The starting design was a helical minibinder of 94 residues, modelled against a CdiI immunity protein domain-containing protein from Micromonospora.

Target sequence: MPFETLTYLAQWFHQDYDLLAPTPADLVRDFLATEEPQTVEELRRDLDQLAATDPTEEEVRALWLDHARSSYDPVQHGSSYLEWIRQIREIVAAGS

Starting binder: SKAEELYLILKLIYDKLSERIDNLDESEINIVMAMIKIAKLAIKGDPEFEKIEKMLEELLEMVKNIEISNKEQIETVLEKLEEMLKEAEEIINQ

Folding the sequences together gives this model.
């Protein structure tokens, strides 16, 4: 299945995710700090592959919320699904 | 404090597994592993938590190998968490 590692990251954002980290970005940083380098590289590749498809907001929403069943909705927090993906990519790039 | 943060995370894991023991699924196992990894990060390299750090490593391996229909394995994990909660509480009360 495509985007397996991005889906795995999204599962970290379960119903109690906000008790584990101060912000969604901090939880992504925790993921990067705890996962094997190979997993982080797979995440980077998933994000690059997704971006290459030039996705719509609805396509990213479907992946992040419906498929991955994440409990973090960027839109309800004043952002967008595309902006959230860009933010994750920036965090991953800064960690390399 | 680190000990209080650790206790909270361990308690969240314990409560989730206790509540979900009859209906646990693979995504919930991934969530538990994530919480264990966050707990390990919170105490990483701290000599005061060396024993608990080893217990977290053991717990992570137990959870990686869990069969979600095997309630005995889940109960064994819960027993390990109880021991770890006591260890964290002892550090809090120092």
């Amino acid at each position: 299945m495509p985007f397996e590692t991005l889906t795995y990251l999204a599962q970290w954002f379960h119903q109690d995710y906000d008790l584990l980290a101060p912000t969604p970005a901090d939880l992504v940083r925790d993921f990067l700090a705890t996962e094997e380098p190979q997993t982080v590289e797979e995440l980077r590749r998933d994000l690059d592959q997704l971006a290459a498809t030039d996705p719509t907001e609805e396509e990213v929403r479907a992946l992040w919320l419906d498929h991955a069943r994440s409990s973090y909705d960027p839109v309800q927090h004043g952002s967008s699904y595309l902006e959230w993906i860009r933010q994750i990519r920036e965090i991953v790039a800064a960690g390399s | 404090s680190k000990a209080e943060e650790l206790y909270l995370i361990l308690k969240l894991i314990y409560d989730k597994l206790s509540e979900r023991i009859d209906n646990l699924d693979e995504s919930e196992i991934n969530i538990v592993m994530a919480m264990i990894k966050i707990a390990k990060l919170a105490i990483k390299g701290d000599p005061e938590f060396e024993k608990i750090e080893k217990m977290l490593e053991e717990l992570l391996e137990m959870v990686k190998n869990i069969e979600i229909s095997n309630k005995e394995q889940i109960e064994t994990v819960l027993e390990k968490l109880e021991e770890m909660l006591k260890e964290a509480e002892e550090i809090i009360n120092q």

All structures and binding effects described here were computed, and none was measured.

The binder lay against the target mainly through its second helix. Along that helix, N30 touched target Y8 and hydrogen-bonded to target Q11, I31 met target H14, and A34 faced target W12. Binder M35 rested on target L20, and binder I38 spanned target W12 and L20. Binder K37 made a hydrogen bond, a packing contact and a salt bridge with target Y8, T34 and E35, respectively, while binder L41 covered target D30, A33 and T34. From the first helix, binder L12 reached target L19.

This design was the first lead. Each mutant was built on the current lead and compared with it, and all substitutions were in the binder.

## Mutant 1: L8E, L12F, A34K

Together, L8E, L12F and A34K made predicted affinity fall sharply. In the first helix, L8 had grazed target L19 and L12 had rested on it, while A34 had faced target W12. The mutant could not be placed reliably. A long, charged lysine may have crowded the tryptophan, but the three effects could not be separated.

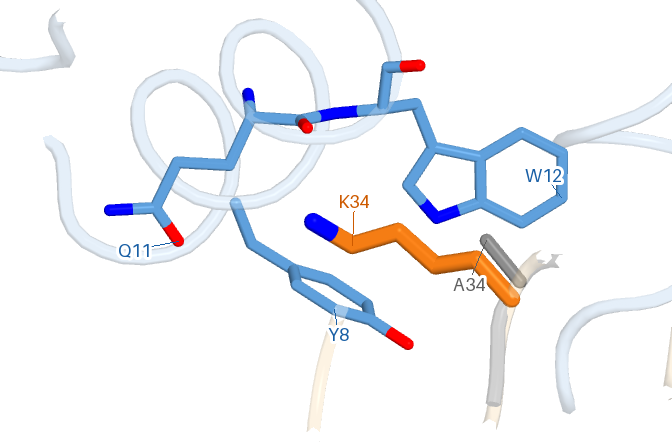
A34K beside target Y8, Q11 and W12, with the old side chain in gray, the new one in orange and target residues in blue. The close-ups each come from a single predicted structure, whose polar contacts are dashed; the text goes by what most predictions agree on, which may be fewer bonds.

## Mutant 2: N30Q

N30Q gave a far poorer predicted binder. The asparagine had touched target Y8 and hydrogen-bonded to target Q11, and no convincing complex emerged without it. Glutamine carries the same amide one carbon farther out, so reach probably mattered.

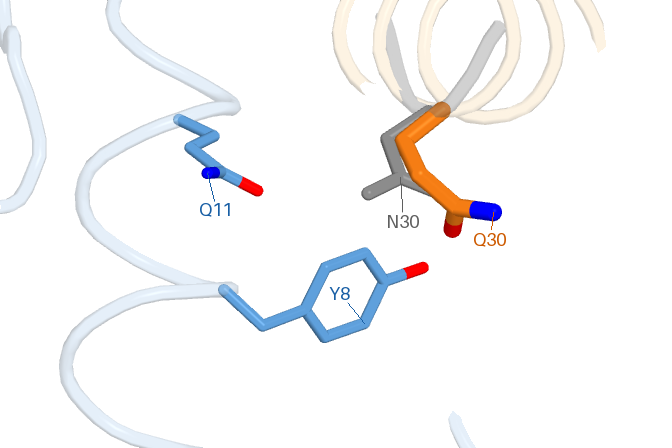
N30Q with target Y8 and Q11.

## Mutant 3: E75K

E75K left predicted binding essentially unchanged and was not kept. Neither side chain made lasting contact with the target from this site in the fourth helix, which probably explains why reversing the charge mattered so little.

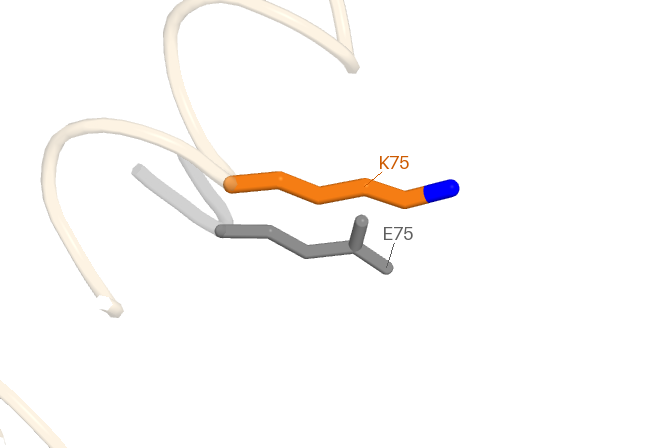
E75K, with no target residue near enough to be drawn.

## Mutant 4: L41F

With L41F, the design was much less likely to bind, by the model. Leucine had fitted against target D30, A33 and T34, whereas phenylalanine left the placement uncertain. The rigid ring may have been too bulky for this stretch of target helix.

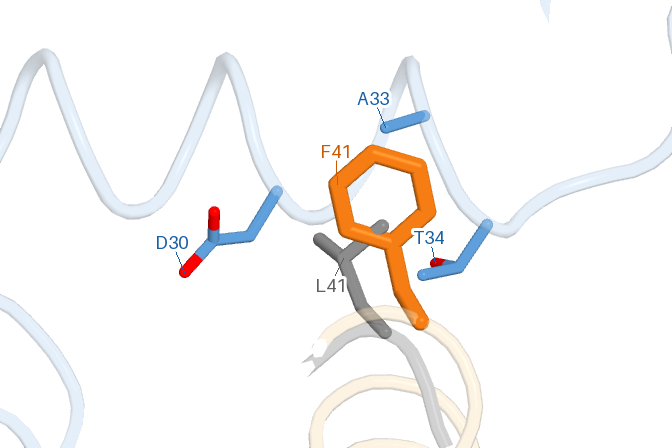
L41F laid onto the earlier design's pose, with target D30, A33 and T34.

## Mutant 5: I31K

I31K reduced predicted binding. Isoleucine had leaned on target H14, and the lysine mutant had no dependable docking arrangement. Its length, or its positive charge near target R69, may have been unfavorable.

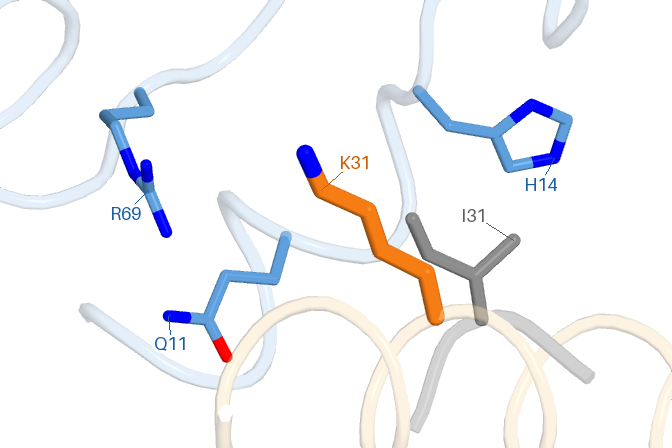
I31K near target Q11, H14 and R69.

## Mutant 6: I38W

I38W was predicted to diminish binding greatly. Isoleucine had bridged target W12 and L20, and the model could not settle on a complex with tryptophan there. The patch was hydrophobic but apparently lacked room for a double ring.

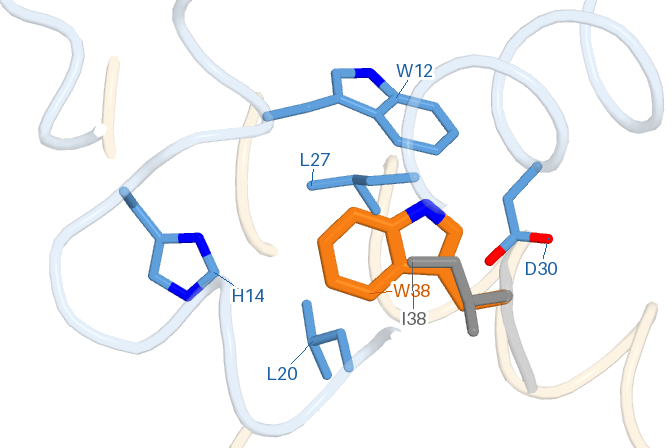
I38W superimposed on the earlier design's pose, with target W12, H14, L20, L27 and D30.

## Mutant 7: S27D

Predicted affinity fell with S27D. Serine, early in the second helix, had only brushed target Q11, yet aspartate left the docking in doubt. So light a contact did not readily explain the loss.

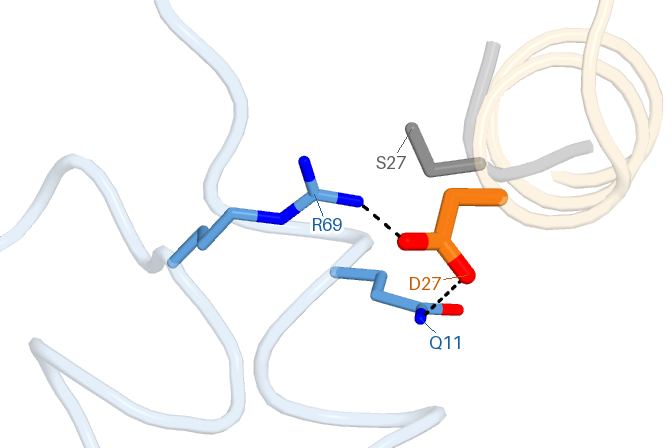
S27D alongside target Q11 and R69.

## Mutant 8: N30D, I38V, L41R

The combination of N30D, I38V and L41R was a much poorer predicted binder. The original residues had engaged the target from Y8 and Q11, through W12 and L20, to D30, A33 and T34, and no trustworthy arrangement remained. Aspartate removed a hydrogen-bond donor, valine shortened a hydrophobic side chain, and arginine added bulk and charge. Any of these could have contributed.

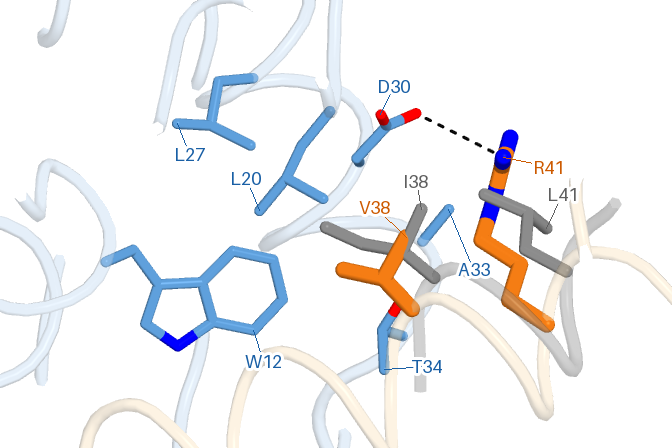
L41R and I38V with target W12, L20, L27, D30, A33 and T34.

## Mutant 9: I31S

I31S made predicted affinity rise sharply, and this mutant became the current lead. Serine kept the contact with target H14 and added a hydrogen bond to the backbone of target Q11. Elsewhere, binder L12, S27 and K37 gained packing against target D16, Q11 and W12, respectively. These scattered gains suggested that a smaller side chain let the whole binder seat more closely.

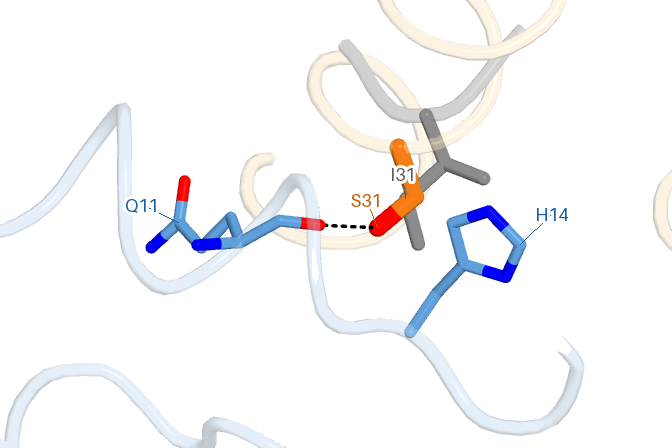
I31S with target Q11 and H14.

## Mutant 10: I38Y

Predicted binding was greatly reduced by I38Y. Isoleucine had still joined target W12 and L20 in the current lead, but tyrosine yielded no credible complex. As with tryptophan, an aromatic ring seemed the wrong shape for the space.

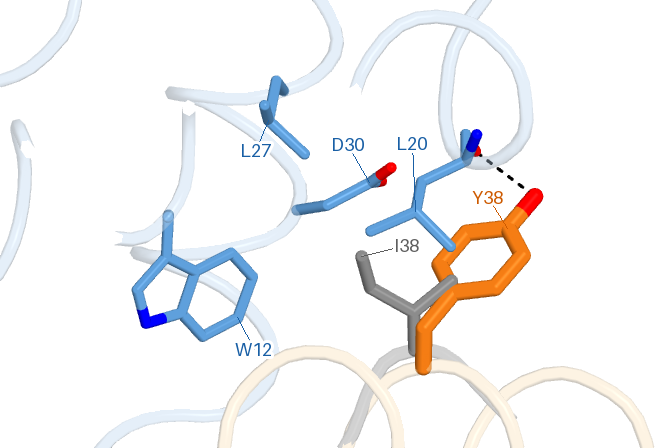
I38Y among target W12, L20, L27 and D30.

## Mutant 11: I9F, S27E, I38F

A mutant carrying I9F, S27E and I38F was far less likely to bind, by the model. Binder I9 had touched target L20, binder S27 target Q11, and binder I38 target W12 and L20. Their replacements could not be positioned with confidence. Another ring at position 38 was a plausible cause, although the other two substitutions may have shared the blame.

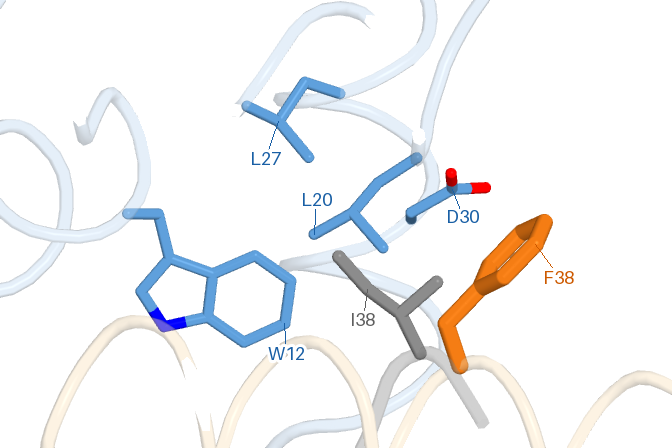
I38F with target W12, L20, L27 and D30.

## Mutant 12: K16H, S31A, E53A

K16H, S31A and E53A together improved predicted binding, and all three passed into the current lead. Alanine 31 still met target H14 but gave up serine's hydrogen bond, so that bond was evidently dispensable here. Binder L12 gained contact with target L20, and binder R20 formed a hydrogen bond to target Q15. Positions 16 and 53, in the first and third helices, had no persistent target contact before or after. No single substitution could be given the credit.

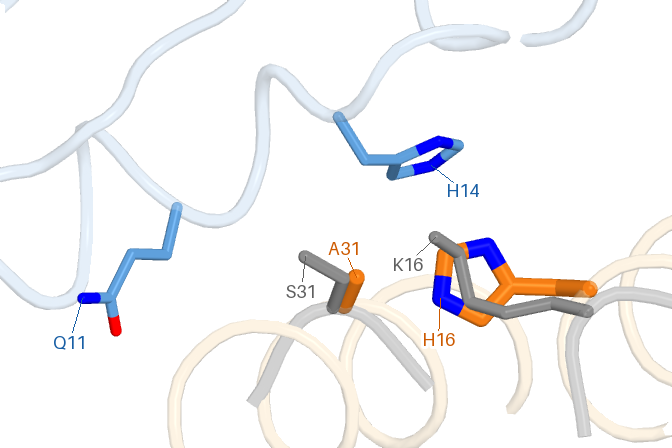
S31A and K16H, with target Q11 and H14.

## Mutant 13: A34W

With A34W, predicted affinity fell steeply. Alanine's methyl group had sat against target W12, and the mutant found no well-defined placement. A large ring here probably held the helix away from the target.

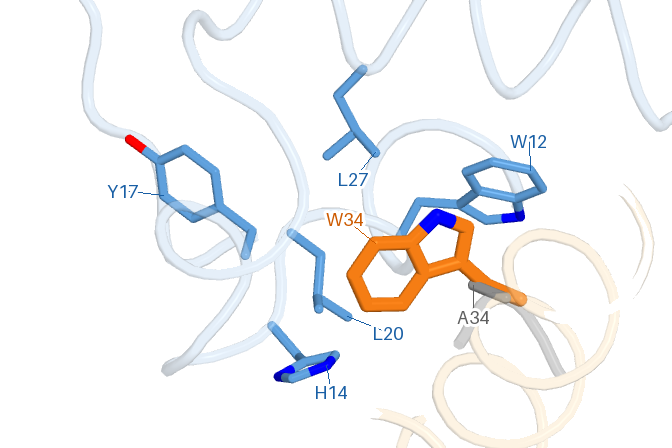
A34W amid target W12, H14, Y17, L20 and L27.

## Mutant 14: L12F, R20V, D25E

L12F, R20V and D25E were jointly predicted to diminish binding severely. Binder L12 had nestled against target D16, L19 and L20, binder R20 had hydrogen-bonded to target Q15, and D25, in a binder loop, had formed a salt bridge with target R69. The new complex was too uncertain to interpret. Valine cannot make arginine's side-chain hydrogen bond, and the other two substitutions added size, but their separate costs were unknown.

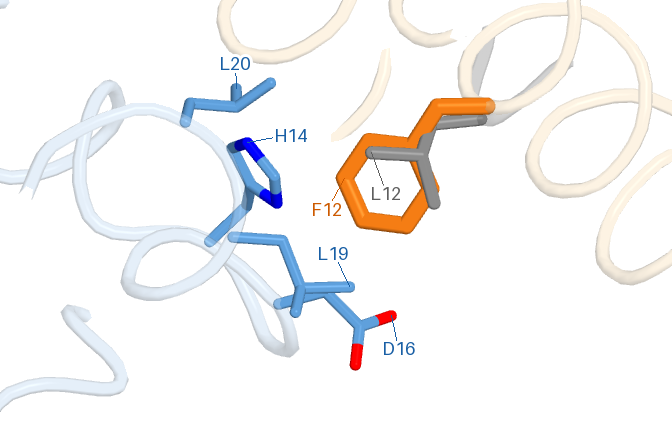
L12F beside target H14, D16, L19 and L20.

## Mutant 15: K37M

K37M produced a far poorer predicted binder. Lysine had lain along target W12, T34 and E35, with a hydrogen bond to target Y8 and a salt bridge to target E35. Methionine offers a similar flexible chain without the charged tip, and it gave no reliable docking, suggesting that the polar interactions were important.

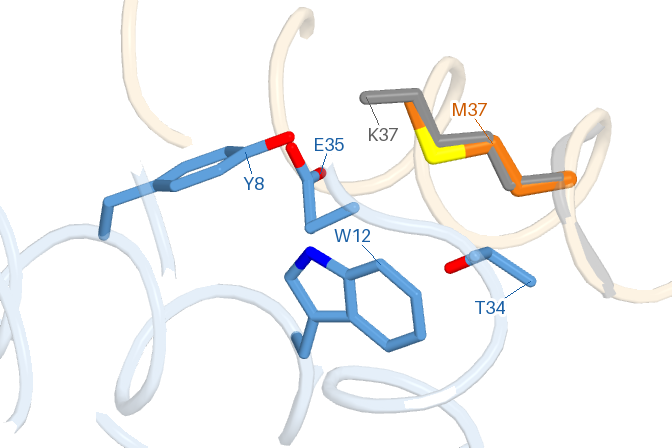
K37M with target Y8, W12, T34 and E35.

## Mutant 16: A31I

A31I, which restored the starting residue, strongly reduced predicted binding. Isoleucine still touched target H14, but binder R20 lost its hydrogen bond to target Q15 and binder S27 lost its packing on target Q11. This supported the idea that bulk at position 31 hindered close seating elsewhere.

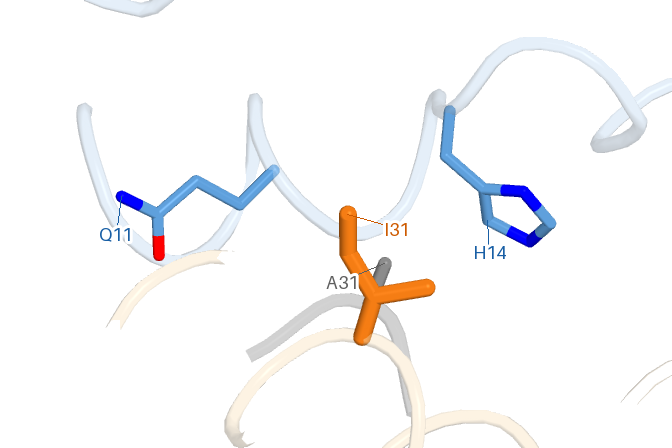
A31I next to target Q11 and H14.

## Mutant 17: L12M

L12M left the design less likely to bind, by the model. Methionine met the same target residues as leucine, D16, L19 and L20, but binder M35 lost contact with target L20. Branched leucine may have organized this shared hydrophobic patch better.

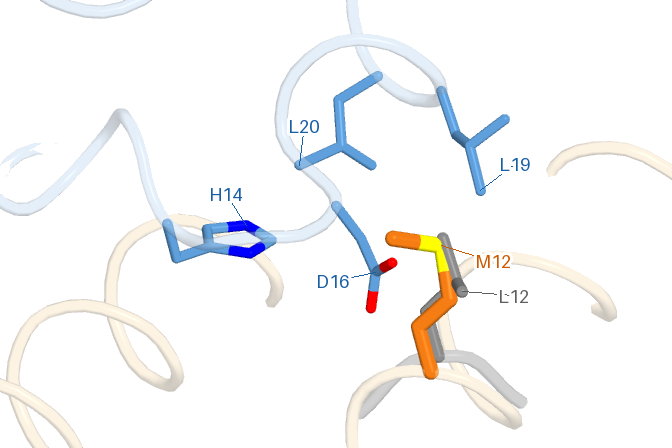
L12M with target H14, D16, L19 and L20.

## Mutant 18: M35L

Predicted affinity fell a long way with M35L. Leucine retained the contacts with target H14 and L20, yet binder R20 lost its hydrogen bond to target Q15 and binder L41 parted from target A33. Replacing a flexible chain with a branched one may have shifted the binder enough to disturb distant contacts.

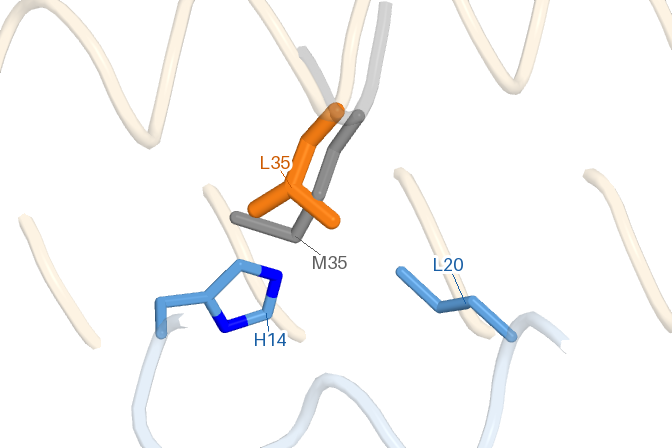
M35L against target H14 and L20.

## Mutant 19: A34G

A34G was predicted to boost binding and joined the current lead. Glycine only skimmed target W12, where alanine had pressed against it, while binder N30 gained packing on target Q11. Glycine usually costs helix stability, but removing the methyl group may have allowed a closer approach that outweighed this.

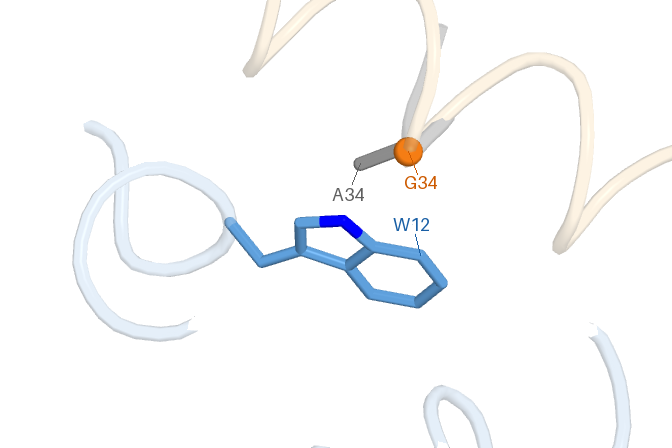
A34G opposite target W12.

## The final design and what the target favors

Mutant 19 was the best design overall and a far better predicted binder than the start, with a confidently modelled interface. Relative to the starting sequence, it carried K16H, I31A, A34G and E53A.

Final binder: SKAEELYLILKLIYDHLSERIDNLDESEINAVMGMIKIAKLAIKGDPEFEKIAKMLEELLEMVKNIEISNKEQIETVLEKLEEMLKEAEEIINQ

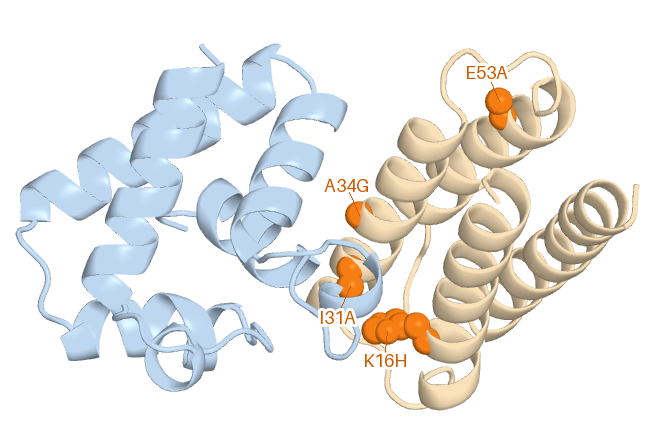
The whole final complex, with the target in pale blue, the binder in pale orange and side chains that differ from the start as orange spheres.

The predictions favored a second helix with small residues where it passed target Q11, W12 and H14: alanine or serine at binder position 31, and glycine at 34. Around them, they favored nonaromatic hydrophobic side chains of particular shapes. These were binder L12 on target D16, L19 and L20, binder M35 on target H14 and L20, binder I38 on target W12 and L20, and binder L41 on target D30, A33 and T34.

The preferred polar anchors were binder N30, with its short amide at target Q11, and binder K37, with its charged tip at target Y8 and E35. Binder R20 and D25 added links to target Q15 and R69, although neither was tested alone.

The predictions argued against bulk at binder positions 31 and 34, aromatic rings at 38 and 41, an acidic residue at 27, and loss of the charge at 37. Even the conservative substitutions N30Q, L12M and M35L reduced predicted binding, so this target appeared to select for side-chain length and branching as well as chemical class.